# Fitting a helical minibinder to a bacterial VOC family protein

The site on this bacterial VOC family protein poses a mixed chemical problem. Its strands carry mostly polar and charged side chains, while the surrounding loops mix proline, leucine and glycine with glutamate and histidine. A binder has to cover the greasy parts without leaving polar groups cut off from water and short of partners.

Target sequence: MSIVLDHTIIPATDKVAAATFFAELMGLAVSAPSGPFVPVRVNDDLTFDFDDRGRVEPGHYAFRVDDDTFDAVLARLATWPAVEYGSGPEHGWDRRINHLAGGRGVYVHAPDGHSYELLTA

Starting minibinder, 77 residues: QRRLTYRDLDLLSQQAIHYVARGARRASPAVQRELDRLWRRLLRAMQRGDGEAVRATLRRMVAVVERAAERRARRAQ

The binder meets the site with helices 1 and 3. Each variant is built on the best design so far, called the baseline, and compared with it. Every structure and outcome here is computed, and none is measured in an experiment.

## 1. R26K

The thing to know about R26K is that it leaves predicted binding about the same. On binder helix 1, arginine rests against target A101, whereas lysine hydrogen-bonds to that residue's backbone. The charge is conserved and the trade appears even, so the starting design remains the baseline.

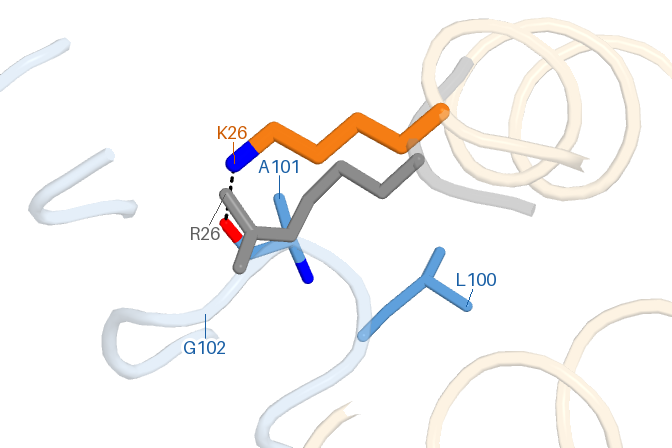
R26K beside target L100, A101 and G102, with the old side chain gray, the new one orange and target residues blue. In every panel, a dashed line is a polar contact in that particular model; the text counts only contacts that most of the models share.

## 2. L12R

Compared with the baseline, the binder carrying L12R shows a gain in predicted affinity. Leucine on helix 1 only grazes target P89. Arginine lies against target P89 and W93 and hydrogen-bonds to the backbone of G88 and G92, while binder Q15 gains contact with target P89 and Y107. A long hydrogen-bond donor plausibly suits this loop's exposed backbone. L12R is kept.

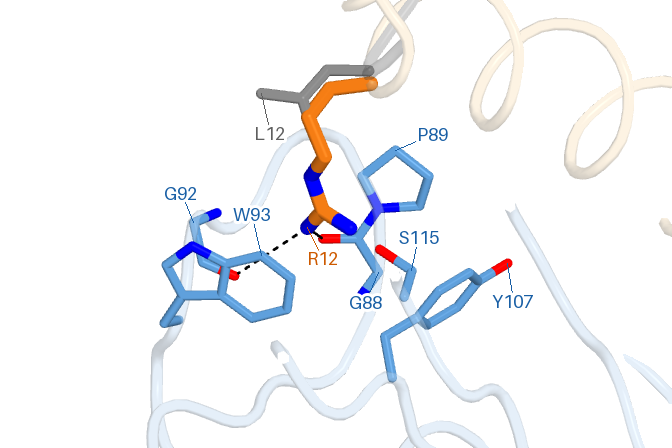
L12R with target G88, P89, G92 and W93.

## 3. A16T

There is reason to expect that A16T makes binding stronger. Alanine on helix 1 touches target P89, while threonine sits against target E90 and hydrogen-bonds to it. Giving that glutamate a hydroxyl partner seems to outweigh some losses, including the contacts of binder R12 with target G88 and W93. A16T joins the baseline.

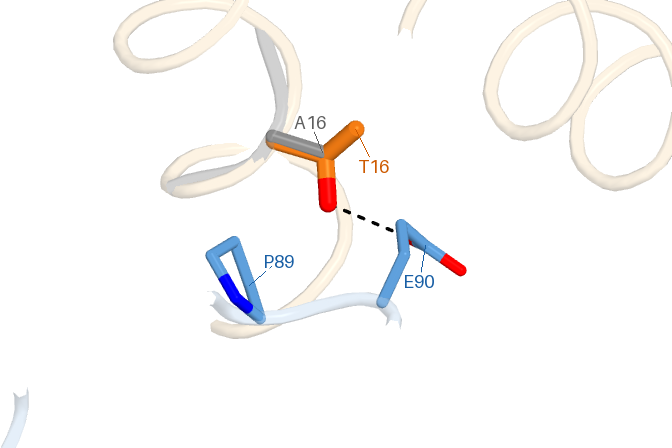
A16T with target P89 and E90.

## 4. R26L

If R26L is applied, binding is predicted to go up. In this baseline, arginine hydrogen-bonds to the backbone of target A101, and leucine replaces that bond with nonpolar contact. Leucine is a reasonable neighbor for alanine, though this small change does not clearly explain the gain. R26L is carried forward.

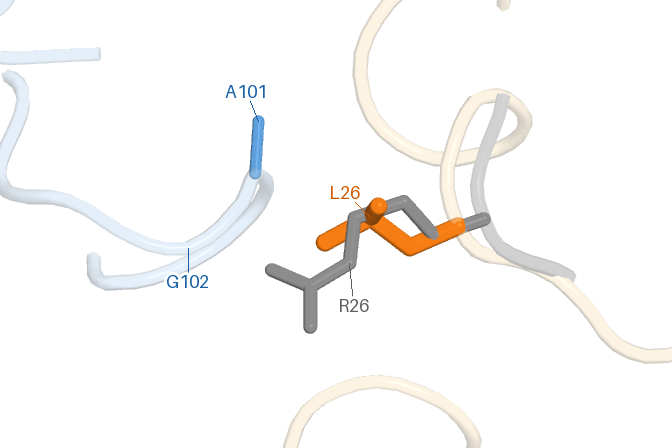
R26L beside target A101 and G102.

## 5. Q15Y/E66A/A69T/R72K

The model suggests that Q15Y/E66A/A69T/R72K severely hinders recognition of the target. In the baseline, binder Q15 hydrogen-bonds to target H60 and S115. On helix 3, E66 bonds to target H91, A69 touches target L100, and R72 bonds to that leucine's backbone. The variant cannot be placed reliably on the target, so its contacts are unknown and no single mutation can be blamed. The set is dropped.

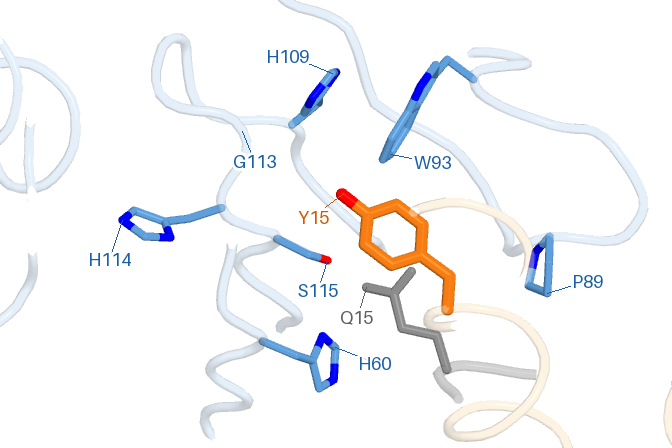
Q15Y with target residues including H60, P89 and S115.

## 6. R3P

R3P keeps predicted affinity at about the baseline level. Position 3 lies in a binder loop, where neither arginine nor proline makes lasting contact with the target. A salt bridge appears between binder R22 and target E117 without evident benefit, and the baseline stands.

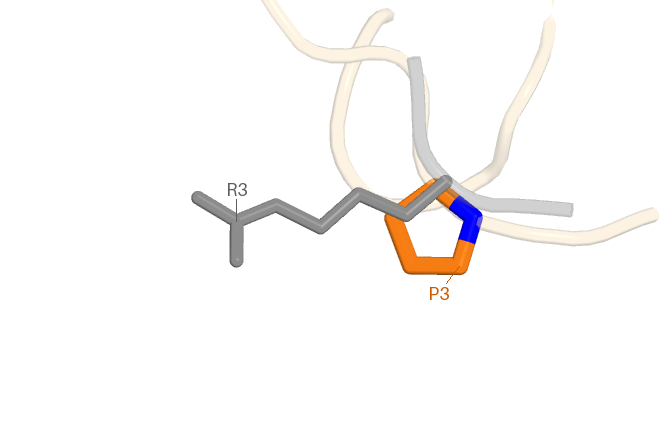
R3P, with no target residue close enough to be drawn.

## 7. T16A

The main point about T16A is that it greatly weakens the modelled interaction. Returning to alanine gives up the hydrogen bond to target E90 for contact with P89, and binder R22 loses its hold on target L119 and A121. Binder R12 recovers its earlier loop contacts, but these apparently cannot substitute. T16 stays.

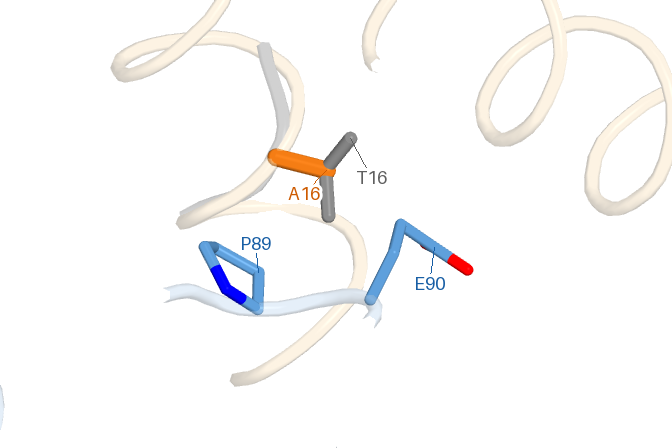
T16A next to target P89 and E90.

## 8. D10P/Q15M/Y19H/Q47L

Against the baseline, the binder carrying D10P/Q15M/Y19H/Q47L shows a large loss of predicted affinity. Binder positions 10, in a loop, and 47, on helix 2, stay off the interface. M15 touches target H60 and S115 but lacks glutamine's hydrogen bonds to them. On helix 1, H19 adds a bond to target Y107 but loses tyrosine's contact with G88. A salt bridge from binder R55 to target E90 also disappears. Any of these could contribute, and the variant is discarded.

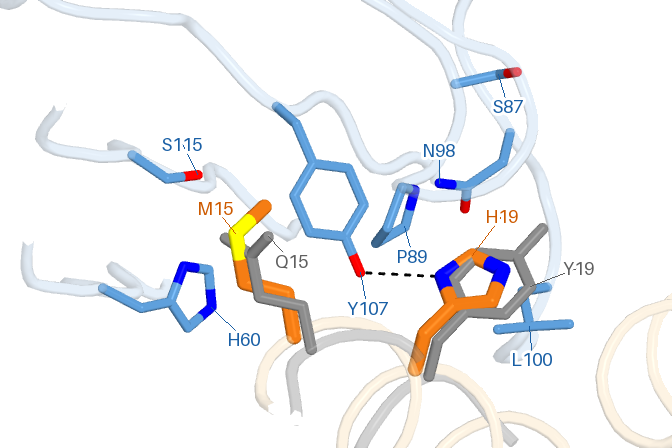
Y19H and Q15M with target H60, P89, L100, Y107 and S115.

## 9. L11E

L11E can be expected to make binding much weaker. Both side chains touch target P58 from helix 1, but with glutamate present, binder Q15 loses its contact and hydrogen bond with target H60. A charge beside a nonpolar proline ring is probably costly, and the disturbance to Q15 may add to the cost. L11 is retained.

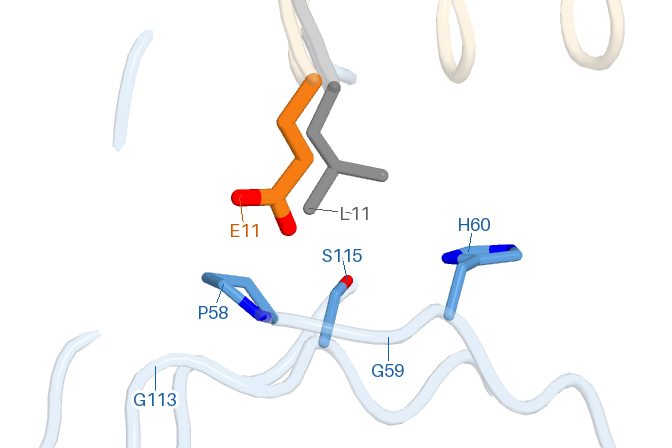
L11E near target P58, G59 and H60.

## 10. A69P

With A69P applied, computed binding goes down. Alanine touches target L100, while proline makes no lasting contact. Binder V65 and R72 also let go of that leucine, although binder R22 picks up target N98 and L100. Proline lacks the backbone NH that a helix relies on, so it likely distorts helix 3. The baseline keeps A69.

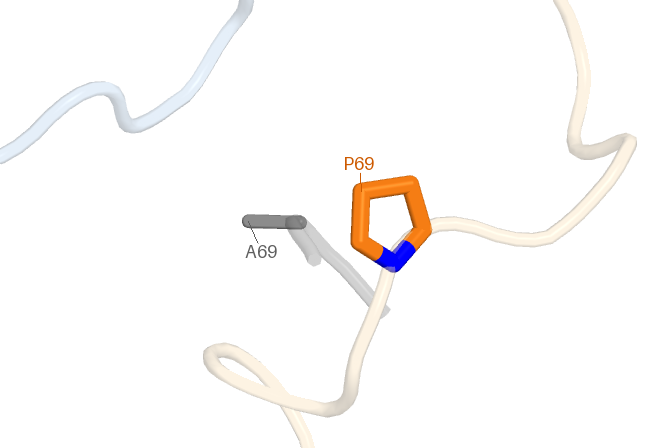
A69P, with the old binder laid onto the new pose and no target residue near enough to draw.

## 11. Y19M

The model suggests that Y19M strongly hinders recognition. Tyrosine spans target G88, P89, L100 and Y107, and methionine keeps the loop contacts but no longer reaches Y107 on the strand. A flexible chain is probably a poor replacement for a broad, rigid ring here. Y19 stays.

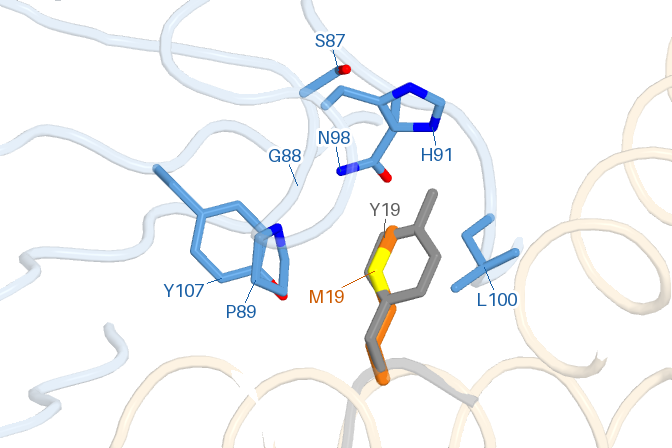
Y19M among target G88, P89, L100 and Y107.

## 12. R3P/W39Q/E66D/A73L

Relative to the baseline, R3P/W39Q/E66D/A73L raises predicted affinity. Binder positions 3 and 39, the latter on helix 2, have no stable target contact before or after. The shorter D66 keeps the hydrogen bond to target H91 with less packing, and L73 on helix 3 reaches target H99, which alanine does not. That new contact is a tempting explanation, but only R3P has been tried alone, with little effect. All four mutations are carried forward.

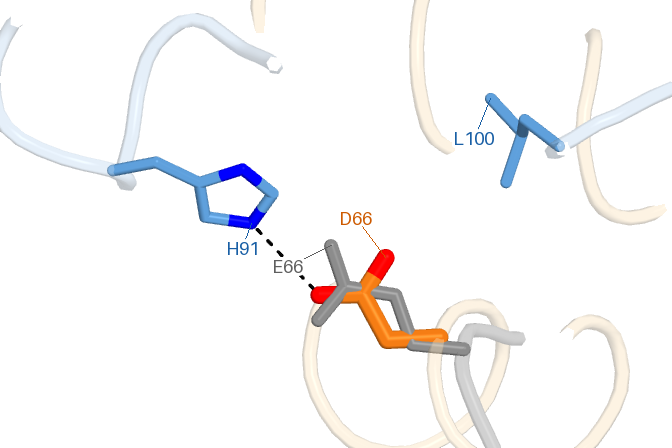
E66D with target H91 and L100.

## 13. V65F

What stands out about V65F is that it sharply weakens the predicted interaction. Valine and phenylalanine both meet target L100 from helix 3, but with the larger residue, binder A69 loses contact with that leucine. The ring may be too bulky to let the helix lie close. V65 is retained.

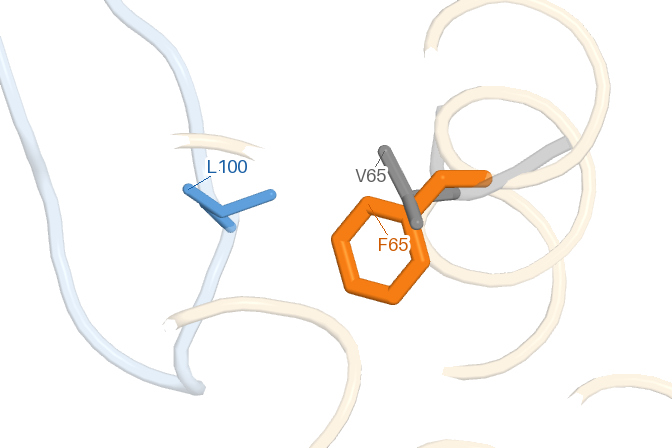
V65F beside target L100.

## 14. T16H

Compared with the baseline, the T16H binder shows a steep loss of computed affinity. Histidine still hydrogen-bonds to target E90 and also touches P89. However, binder R12 loses contact with target P89, and binder R55 loses its salt bridge to target E90. A hydrogen bond alone is evidently insufficient, perhaps because the ring crowds its neighbors. The mutation is dropped.

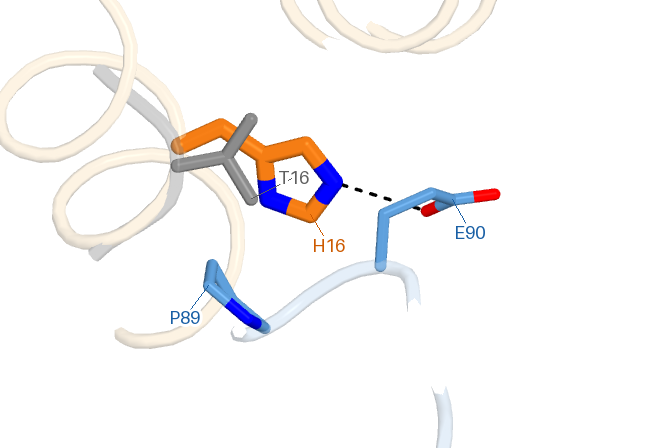
T16H with target P89 and E90.

## 15. L26K

There is reason to expect that L26K makes binding neither stronger nor weaker. Lysine only brushes target A101, where leucine sits snugly. Binder R25 gains a backbone bond to target A121, while some contacts with target G59 and L100 lapse. Lysine has now tied with both arginine and leucine on different baselines, which argues against a strict need for a nonpolar residue. L26 remains.

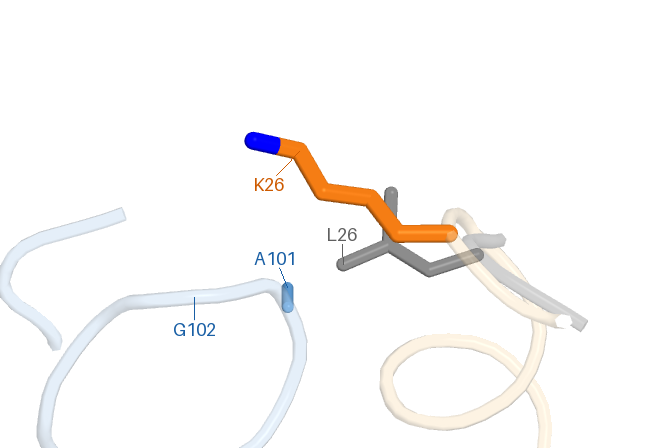
L26K beside target A101 and G102.

## 16. Y19H

If Y19H is applied alone, predicted binding falls a long way. Histidine stays against target P89 and L100 and hydrogen-bonds to Y107, but gives up tyrosine's packing with G88 and Y107. The salt bridge from binder R55 to target E90 goes too. As with methionine, reduced coverage of this patch is a likely cause. The baseline is unchanged.

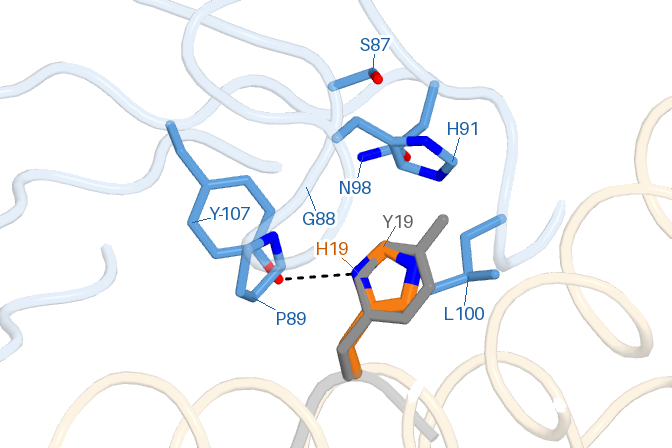
Y19H among target G88, P89, L100 and Y107.

## 17. T16A

The model suggests that T16A, repeated on the current baseline, hinders recognition, though less severely than in variant 7. Alanine again swaps the bond to target E90 for contact with P89. Binder R12 gains contacts with target G88, P89 and W93, seemingly without making up the difference. Threonine is kept.

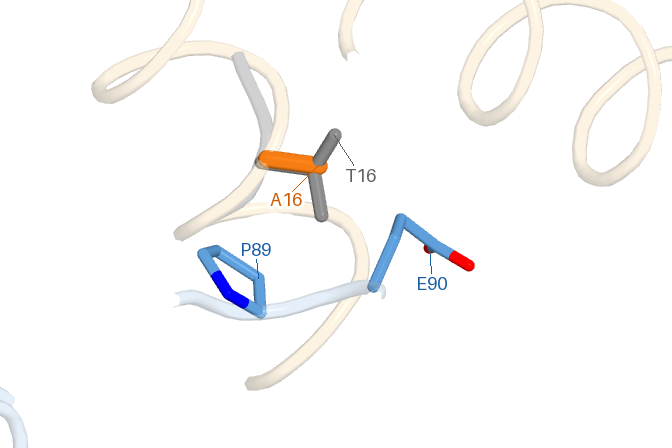
T16A with target P89 and E90.

## 18. R59K

R59K holds predicted affinity near the baseline. On helix 3, arginine and lysine alike make only glancing contact with target E90, so exchanging one positive side chain for another probably disturbs little. The mutation is not adopted.

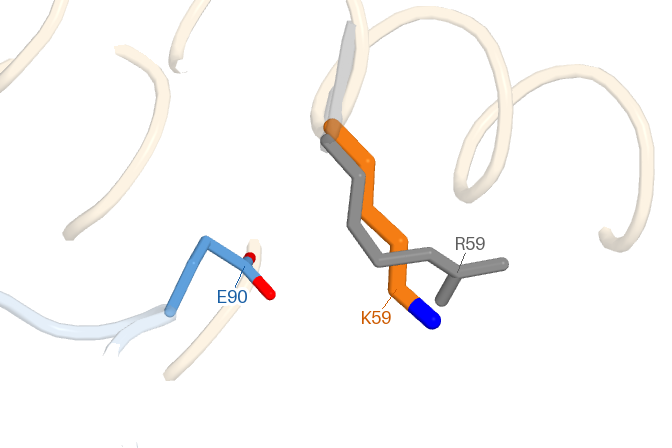
R59K near target E90.

## 19. R12G

The thing to know about R12G is that it weakens the modelled interaction. Arginine lies against target P89, which glycine hardly reaches, and a new salt bridge from binder R22 to target E117 does not compensate. Both lost packing and glycine's tendency to loosen a helix may contribute. R12 stays.

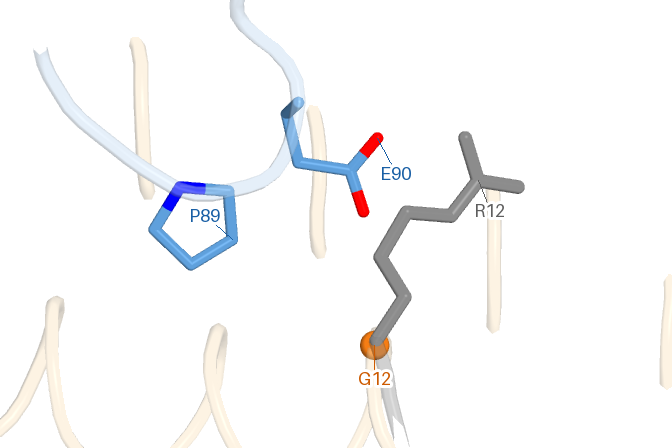
R12G with target P89 and E90.

## What this target wants from a binder

The best design is variant 12, which carries R3P/L12R/A16T/R26L/W39Q/E66D/A73L relative to the start. It is predicted to bind far better than the starting design, and its interface is modelled with confidence.

Final sequence: QRPLTYRDLDLRSQQTIHYVARGARLASPAVQRELDRLQRRLLRAMQRGDGEAVRATLRRMVAVVDRAAERRLRRAQ

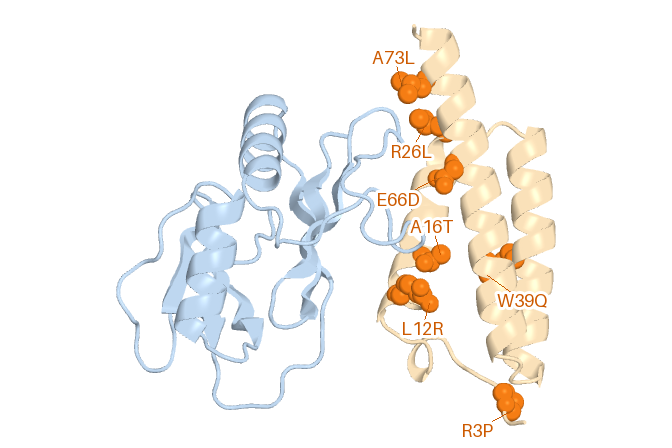
The final complex, with the target pale blue, the binder pale orange and side chains that differ from the start as orange spheres.

On binder helix 1, the predictions favor a nonpolar L11 against target P58 and G59, a long R12 over target P89, and a compact hydrogen-bonding T16 at target E90. They also favor tyrosine at position 19, spanning target G88, P89, L100 and Y107. Binder Q15 supplies hydrogen bonds to target H60 and S115 and looks worth keeping, though it is never mutated alone. Position 26 is more tolerant, accepting leucine or lysine.

On helix 3, the predictions favor modestly sized nonpolar residues, V65 and A69, against target L100. Around them, binder R55 pairs with target E90, D66 bonds to target H91, R72 bonds to the backbone of target L100, and L73 touches target H99, although no variant isolates their contributions.

The changes to avoid, by these predictions, are a negative charge at binder position 11, glycine at 12, alanine or histidine at 16, a smaller substitute for tyrosine at 19, a bulky ring at 65 and proline at 69.